# Fitting a minibinder to a CopG family transcriptional regulator

A protein surface made of both strand and helix poses a mixed chemical problem. Backbone polar groups need hydrogen-bond partners once water is displaced, nonpolar side chains need neighbors of a fitting shape, and charged groups are costly to bury. The target here, a CopG family transcriptional regulator from Acetobacteraceae, presented such a surface to a 76-residue minibinder. All structures were generated by modelling, and all effects on binding were computed from those models rather than measured.

Target sequence: MTTERKRKRPQKSESLTIRLDPKMRFALEFIARVKGQTITKVIERAVMEAADRADIYDENGYDKLSWLNYWDVNEGIRAINLAQDSRTHPSFEEEEMLDFIKTHWRFFSHDSLLRTLNREKIEVLWPHMSEIMNVWRETKGTNRGEASRVMTKLLSEAGIKGKETIKTLPDLSDEIPF

Starting binder: NDDDDSDITITLEVQKNKDTDTYKAIIHIKDHETGDSSEFEMEVSREQLDAIIEALSNLASLSDDDELSISTKRYS

In each round, a script made substitutions in the parent, meaning the best design so far. The starting binder had no reliably predicted position on the target.

## Round 1

The pair p.Gln15Asn + p.Leu56Tyr was predicted to weaken binding to the target. The first substitution shortened an amide side chain in the binder's first strand, and the second put a bulky phenol in place of an aliphatic group in its helix. Neither parent nor variant docked convincingly, so no contact could explain the decline. The parent was retained.

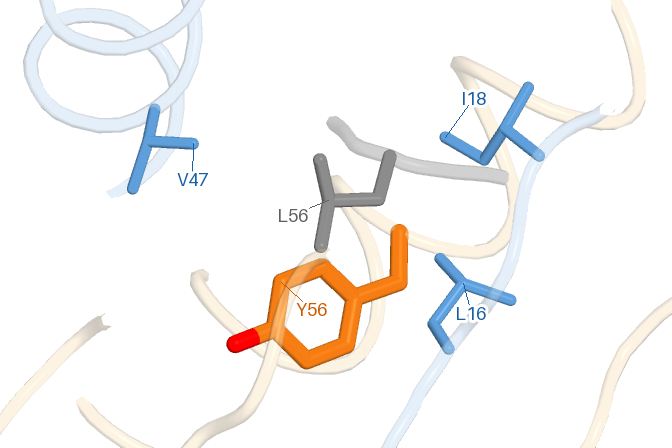
The p.Leu56Tyr substitution near target Leu16, Ile18 and Val47, with the old side chain gray, the new one orange and target residues blue. In every panel, a dashed line is a polar contact in that particular model; a bond that most other predictions lack is treated as absent in the text.

## Round 2

Our calculations indicated that p.Glu13Leu + p.Lys73Arg was about neutral toward complex formation. The binder's first strand traded an acid for a hydrophobic group, while a loop near its C-terminus kept its positive charge. The binding mode remained unresolved, and neither substitution was kept.

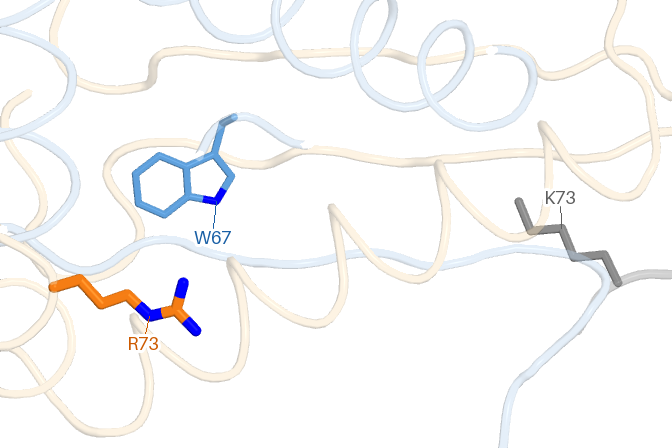
The p.Lys73Arg substitution near target Trp67, with the old binder overlaid on the new pose.

## Round 3

The pair p.Leu12Ala + p.Leu56Pro was flagged for a possible loss of affinity in the prediction. Alanine removed nonpolar bulk from the binder's first strand, and proline removed a backbone hydrogen-bond donor from its helix. Either could have unsettled the fold, although without a dependable model of the complex this remained conjecture. The variant was discarded.

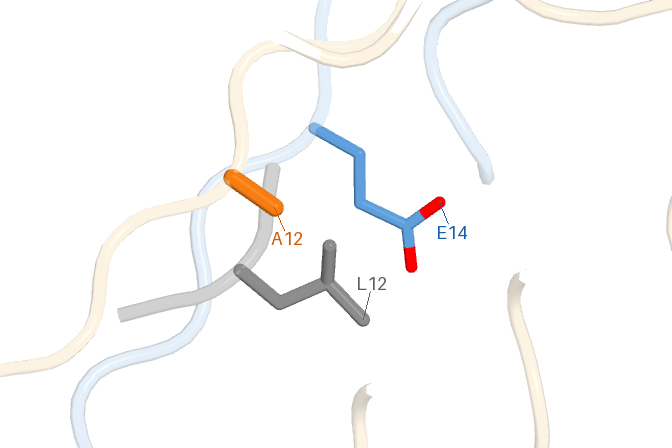
The p.Leu12Ala substitution near target Glu14, with the old binder overlaid on the new pose.

## Round 4

The p.Asp5Lys + p.Glu47Ala variant kept roughly the parent's predicted affinity. It reversed a charge in the binder's acidic N-terminal loop and removed an acid from the helix. This shift toward positive charge produced no well-defined complex, and the parent stood.

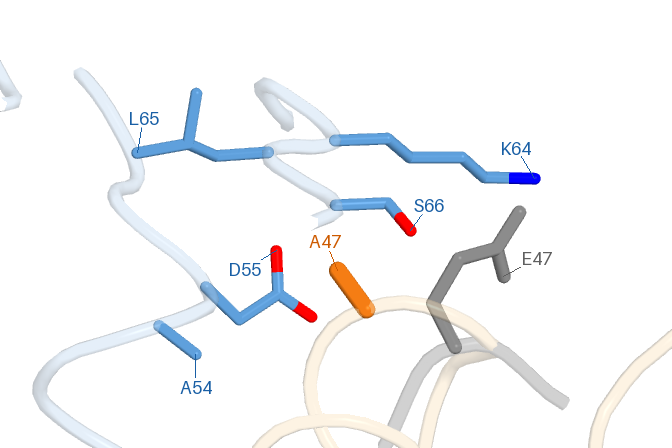
The p.Glu47Ala substitution with target Ala54, Asp55, Lys64, Leu65 and Ser66.

## Round 5

With p.Asp2Tyr + p.Glu13Ile, the binder was expected to bind about as tightly as before. Acids in the N-terminal loop and first strand gave way to less polar residues, but docking was still uncertain. As in round 2, a variant with a hydrophobic residue at binder position 13 offered no evident advantage, and it was set aside.

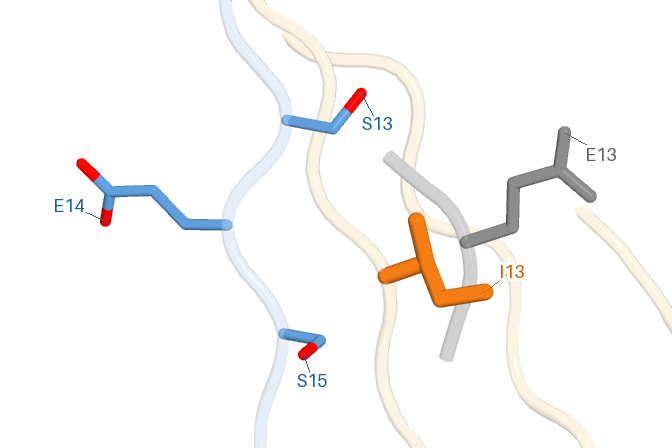
The p.Glu13Ile substitution beside target Ser13, Glu14 and Ser15.

## Round 6

Applied to the parent, p.Ser6Tyr + p.Ile8Leu + p.Glu47Ala + p.Ala55Leu yielded a tighter predicted binder. A defined interface appeared for the first time. Binder Leu8, in the first strand, hydrogen-bonded backbone to backbone with target Leu20 and rested its side chain against target Leu20, Ile39 and Ile43. From the binder's helix, Leu55 lay against target Ala46, Val47 and Ala50. Binder Ala47 only grazed target Ala54, and Tyr6, in the N-terminal loop, had no consistent partner.

The two leucines offered a plausible explanation. Leucine branches farther from the backbone than isoleucine and reaches farther than alanine, so both may have covered the target's nonpolar surface better. No variant isolated either effect, and all four substitutions passed into the new parent.

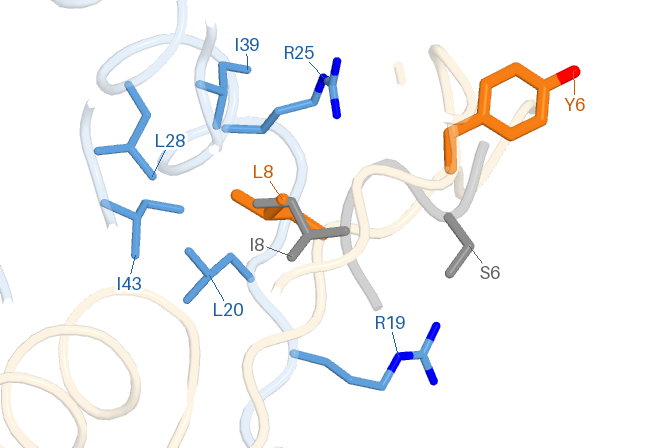
The p.Ile8Leu and p.Ser6Tyr substitutions with target Arg19, Leu20, Arg25, Leu28, Ile39 and Ile43.

## Round 7

The combination p.Gln15Thr + p.Asp66Gly + p.Ile70Glu was predicted to strengthen binding. Binder Gln15, in the first strand, had leaned on target Ser13, whereas threonine only brushed target Gln11 and Ser13. In the binder's C-terminal loop region, Asp66 had lacked a steady partner, and glycine made marginal contact with target Arg19. Binder Ile70 had skimmed target Ser15 and Leu16, while glutamate sat near the like charge of target Glu14.

These local changes did not explain the gain, but the binder also shifted on the target. Its Asp7 met target Pro22, and its Ser38 and Ser63 formed hydrogen bonds to target Thr40 and Asp21, respectively. Binder Leu8 lost contact with target Ile43, as did binder Phe40 with target Met48. The new arrangement may have outweighed these losses and the apparent repulsion. This variant became the parent.

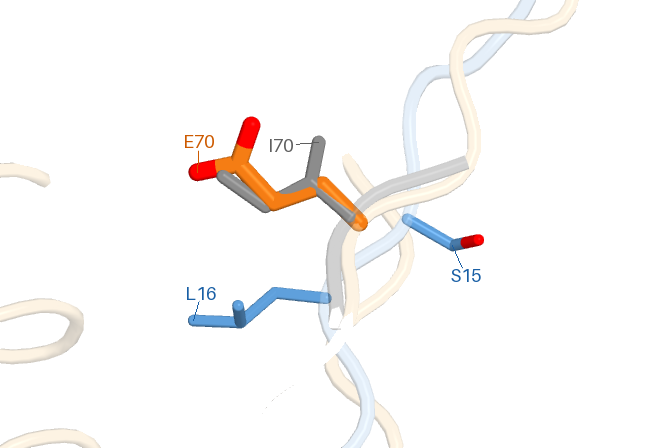
The p.Ile70Glu substitution near target Ser15 and Leu16, with the old binder overlaid on the new pose.

## Round 8

Our calculations indicated that p.Asp5Lys + p.Asp7Pro favored complex formation. Both positions lay in the loop leading into the binder's first strand. Binder Asp5 had lightly touched target Asp21 and Pro22, and lysine remained similarly peripheral, also brushing target Leu20. Binder Asp7 had made a backbone hydrogen bond with target Leu20 and lain against target Pro22 and Arg25. Proline gave up that bond but nestled against target Asp21, Pro22 and Arg25. The hydrogen bond from binder Ser38 to target Thr40 also disappeared.

Removing two acids near target Asp21 may have eased repulsion, and the proline ring may have stiffened the loop in a useful shape. Their contributions were not separated, and both substitutions were carried forward.

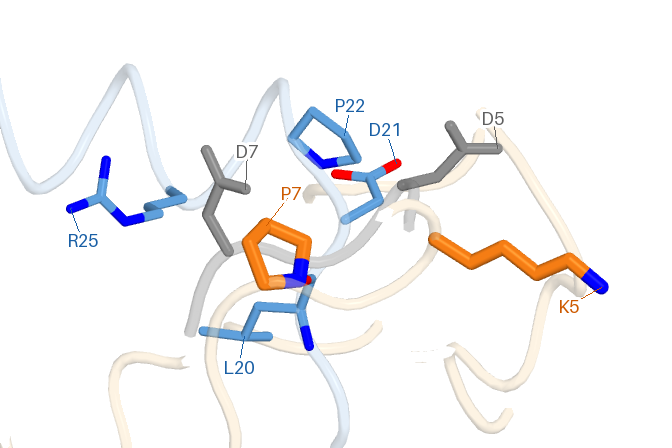
The p.Asp7Pro and p.Asp5Lys substitutions beside target Leu20, Asp21, Pro22 and Arg25, with the old binder overlaid on the new pose.

## Round 9

The pair p.Ile10Val + p.Glu13Asp was flagged as probably making little difference to computed affinity. Each substitution shortened a side chain in the binder's first strand. Valine preserved isoleucine's backbone bond to target Ile18 and its packing against target Ile18 and Ile43, suggesting that either β-branched residue fitted. Binder Glu13 had been in faint contact with target Glu14 and Ser15. Aspartate formed a hydrogen bond to that serine, without a net benefit to the variant. The parent was unchanged.

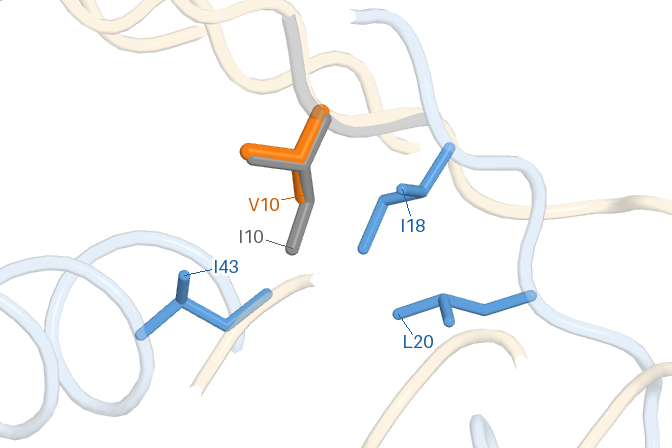
The p.Ile10Val substitution with target Ile18, Leu20 and Ile43.

## Round 10

The p.Leu8Tyr + p.Lys18Pro + p.Leu59Met + p.Ser76Asn variant lost a great deal of predicted affinity. Binder Tyr8 kept leucine's backbone bond to target Leu20 and its contacts with target Leu20, Arg25 and Ile39. In the binder's helix, Leu59 had only grazed target Ile18, Leu20 and Met24, whereas methionine settled against target Leu20, Met24 and Leu28. Binder loop positions 18 and 76 had no steady target partner before or after.

The binder moved, however, and its Glu33 no longer packed against target Arg25. The large, hydroxyl-bearing ring at position 8 may have fitted poorly, or Pro18 may have strained the binder's fold. The contacts did not settle the matter, and the variant was dropped.

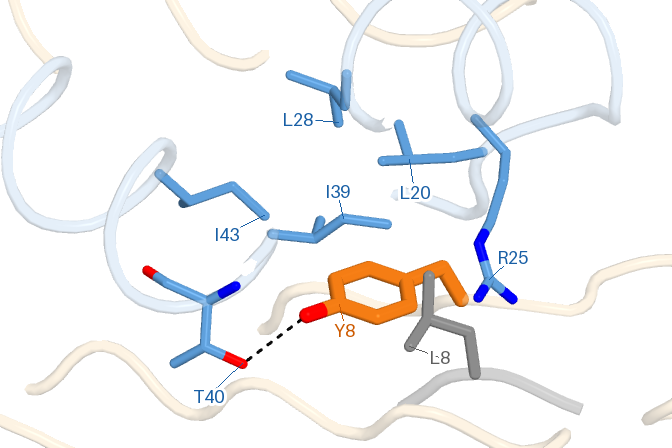
The p.Leu8Tyr substitution among target Leu20, Arg25, Leu28, Ile39, Thr40 and Ile43.

## Round 11

With p.Pro7Asn + p.Leu8Phe + p.Asp19Ser + p.Phe40Ser, the binder was expected to bind far less tightly. It no longer had a credible docked position. In the parent, Pro7 had covered target Asp21, Pro22 and Arg25, Leu8 had paired with target Leu20, and Phe40, in the third strand, had lain on target Glu44 and Val47. Only binder Asp19, in a loop, had been uninvolved.

Three interface residues had thus changed together, and none could be blamed alone. Serine could hardly replace the nonpolar surface of phenylalanine, and a second sharp decline with an aromatic residue at position 8 suggested limited room there. The parent was retained.

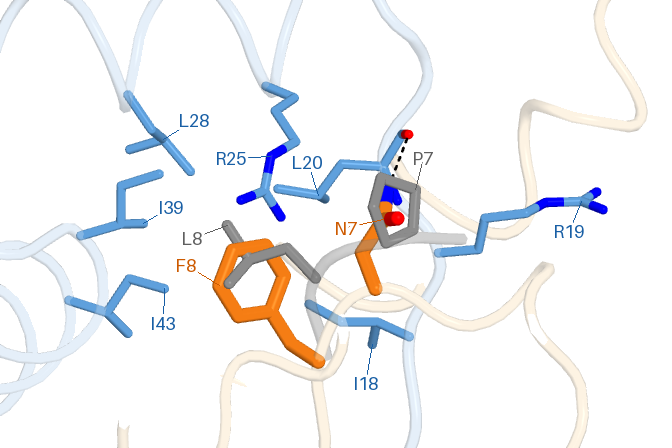
The p.Leu8Phe and p.Pro7Asn substitutions with target Ile18, Arg19, Leu20, Arg25, Leu28, Ile39 and Ile43.

## Round 12

Introducing p.Glu33Val + p.Leu59Met yielded a tighter binder in the prediction. Binder Glu33, in a loop, had both packed against target Arg25 and formed a salt bridge with it, and valine kept only the packing. Met59 again replaced leucine's glancing contacts with firmer ones to target Leu20, Met24 and Leu28. Elsewhere, binder Ser71 gained a hydrogen bond to target Ser15.

Methionine's longer, flexible chain probably suited this nonpolar patch, while the salt bridge appeared dispensable. The result also argued against Met59 alone having caused the decline in round 10, although it did not isolate a benefit. Both substitutions entered the parent.

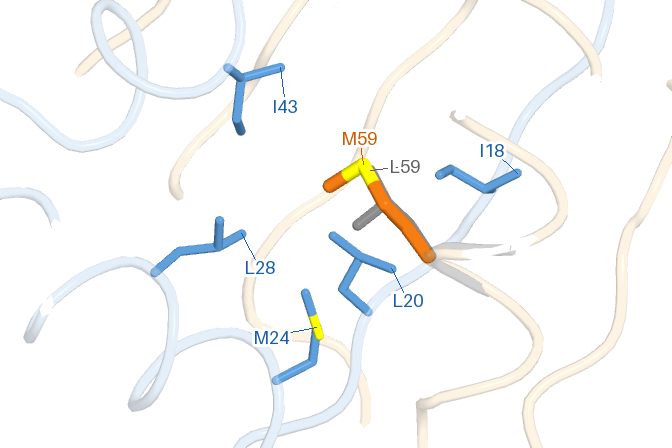
The p.Leu59Met substitution with target Ile18, Leu20, Met24, Leu28 and Ile43, with the old binder overlaid on the new pose.

## Round 13

The combination p.Pro7Gly + p.Ile10Met + p.Phe40Leu + p.Glu70Trp was predicted to weaken binding greatly. Binder Gly7 regained the backbone bond to target Leu20 but lost proline's packing against target Asp21, Pro22 and Arg25. Binder Met10 kept isoleucine's contacts and added target Leu20. Binder Leu40 still met target Glu44 and Val47 but, unlike phenylalanine, missed Met48. Binder Trp70 lay against target Ser15 and Leu16, which glutamate had scarcely reached.

Elsewhere, binder Met59 lost target Leu28, and binder Ser63 exchanged packing on target Asp21 for Leu20. A more flexible loop and disturbed hydrophobic packing may together have outweighed the added contacts. The variant was rejected.

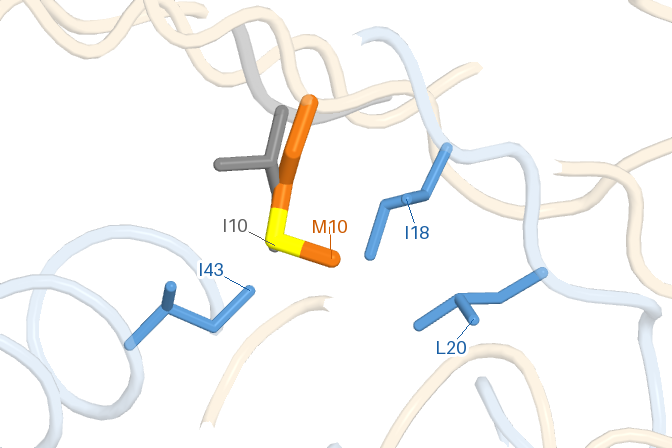
The p.Ile10Met substitution with target Ile18, Leu20 and Ile43.

## Round 14

Our calculations indicated that p.Thr34Tyr + p.Glu41Trp + p.Leu55Met disfavored complex formation. In a binder loop, Thr34 had brushed target Arg25, and tyrosine added only a slight touch on target Glu29. Binder position 41, in the third strand, had no stable target contact with either side chain. Binder Met55 met the same target residues as leucine: Ala46, Val47 and Ala50.

The contacts left the decline unexplained. The new aromatic rings found little to cover, and methionine may have paid for its flexibility without reaching new partners. None of the substitutions was kept.

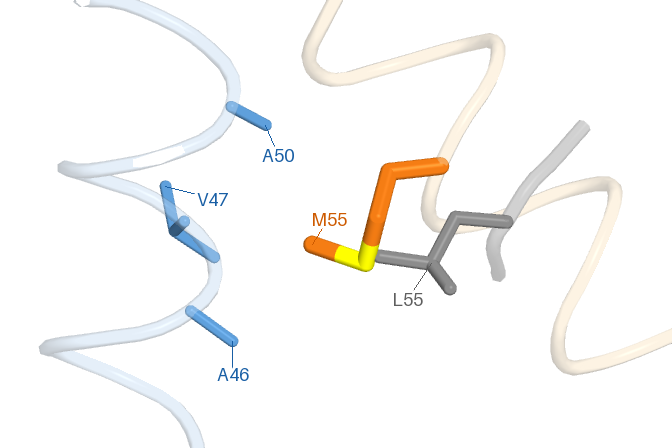
The p.Leu55Met substitution against target Ala46, Val47 and Ala50.

## Round 15

The pair p.Leu62Met + p.Ser69Glu was flagged as likely to leave predicted affinity about the same. Leu62, in the binder's helix, had rested on target Met24, whereas methionine only skimmed target Lys23 and Met24. In the binder's C-terminal loop region, Glu69 kept serine's backbone bond to target Thr17 and added a salt bridge with target Arg19. A polar gain may have offset looser packing, or both effects may have been small. The parent stood.

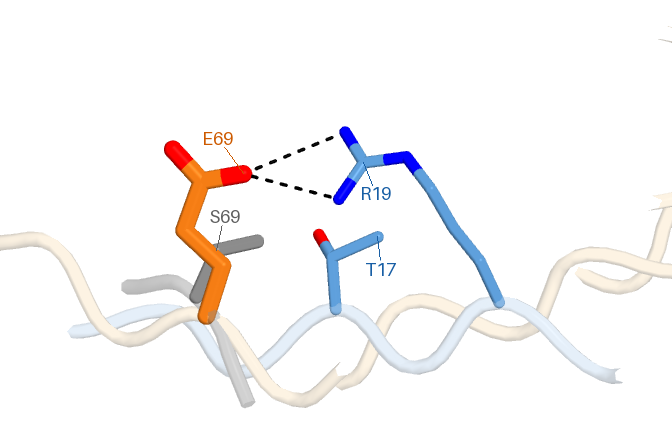
The p.Ser69Glu substitution near target Thr17 and Arg19.

## The resulting design

The best design was the round 12 variant, which accumulated the substitutions from rounds 6, 7, 8 and 12. It had a confidently modelled interface and was predicted to bind far better than the starting binder.

Final binder: NDDDKYPLTITLEVTKNKDTDTYKAIIHIKDHVTGDSSEFEMEVSRAQLDAIIELLSNMASLSDDGELSESTKRYS

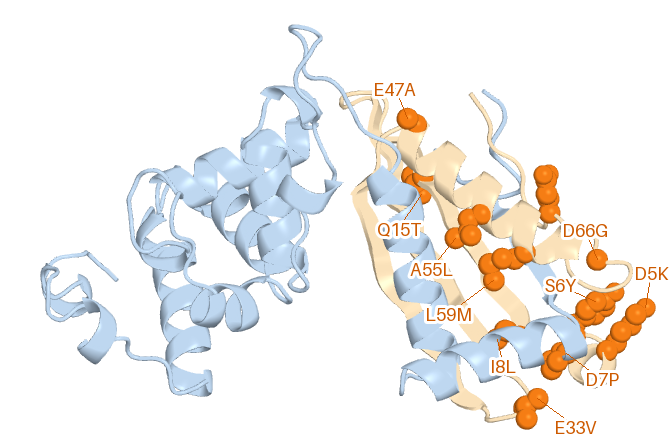
The final complex, with the target pale blue, the binder pale orange and side chains that differ from the start shown as orange spheres.

## What the predictions favored for this target

The predictions favored a binder that paired with the target's strand and covered the neighboring helices. Binder Leu8, Ile10, Leu12 and Val14 made backbone hydrogen bonds to target Leu20, Ile18, Leu16 and Glu14, respectively, while binder Ser69 paired with target Thr17.

Around this framework, the favored side chains were mainly nonpolar. Binder position 8 suited leucine, against target Leu20, Ile39 and Ile43, and position 10 accepted isoleucine or valine, against target Ile18 and Ile43. Binder Phe40 spanned target Glu44, Val47 and Met48, Leu55 covered target Ala46, Val47 and Ala50, and Met59 reached target Leu20, Met24 and Leu28. Binder Pro7 fitted against target Asp21, Pro22 and Arg25. Salt bridges joined binder Asp2, Asp31 and Asp64 to target Arg19, Arg25 and Lys23, respectively, but variants adding a further polar contact at position 13 or 69 brought no net predicted gain.

The predictions argued against aromatic residues at binder position 8, smaller residues at position 40, replacement of Pro7, proline within the helix, and added bulk with little target surface to cover. Because each of these changes arrived with others, the cautions remained inferences from combined substitutions.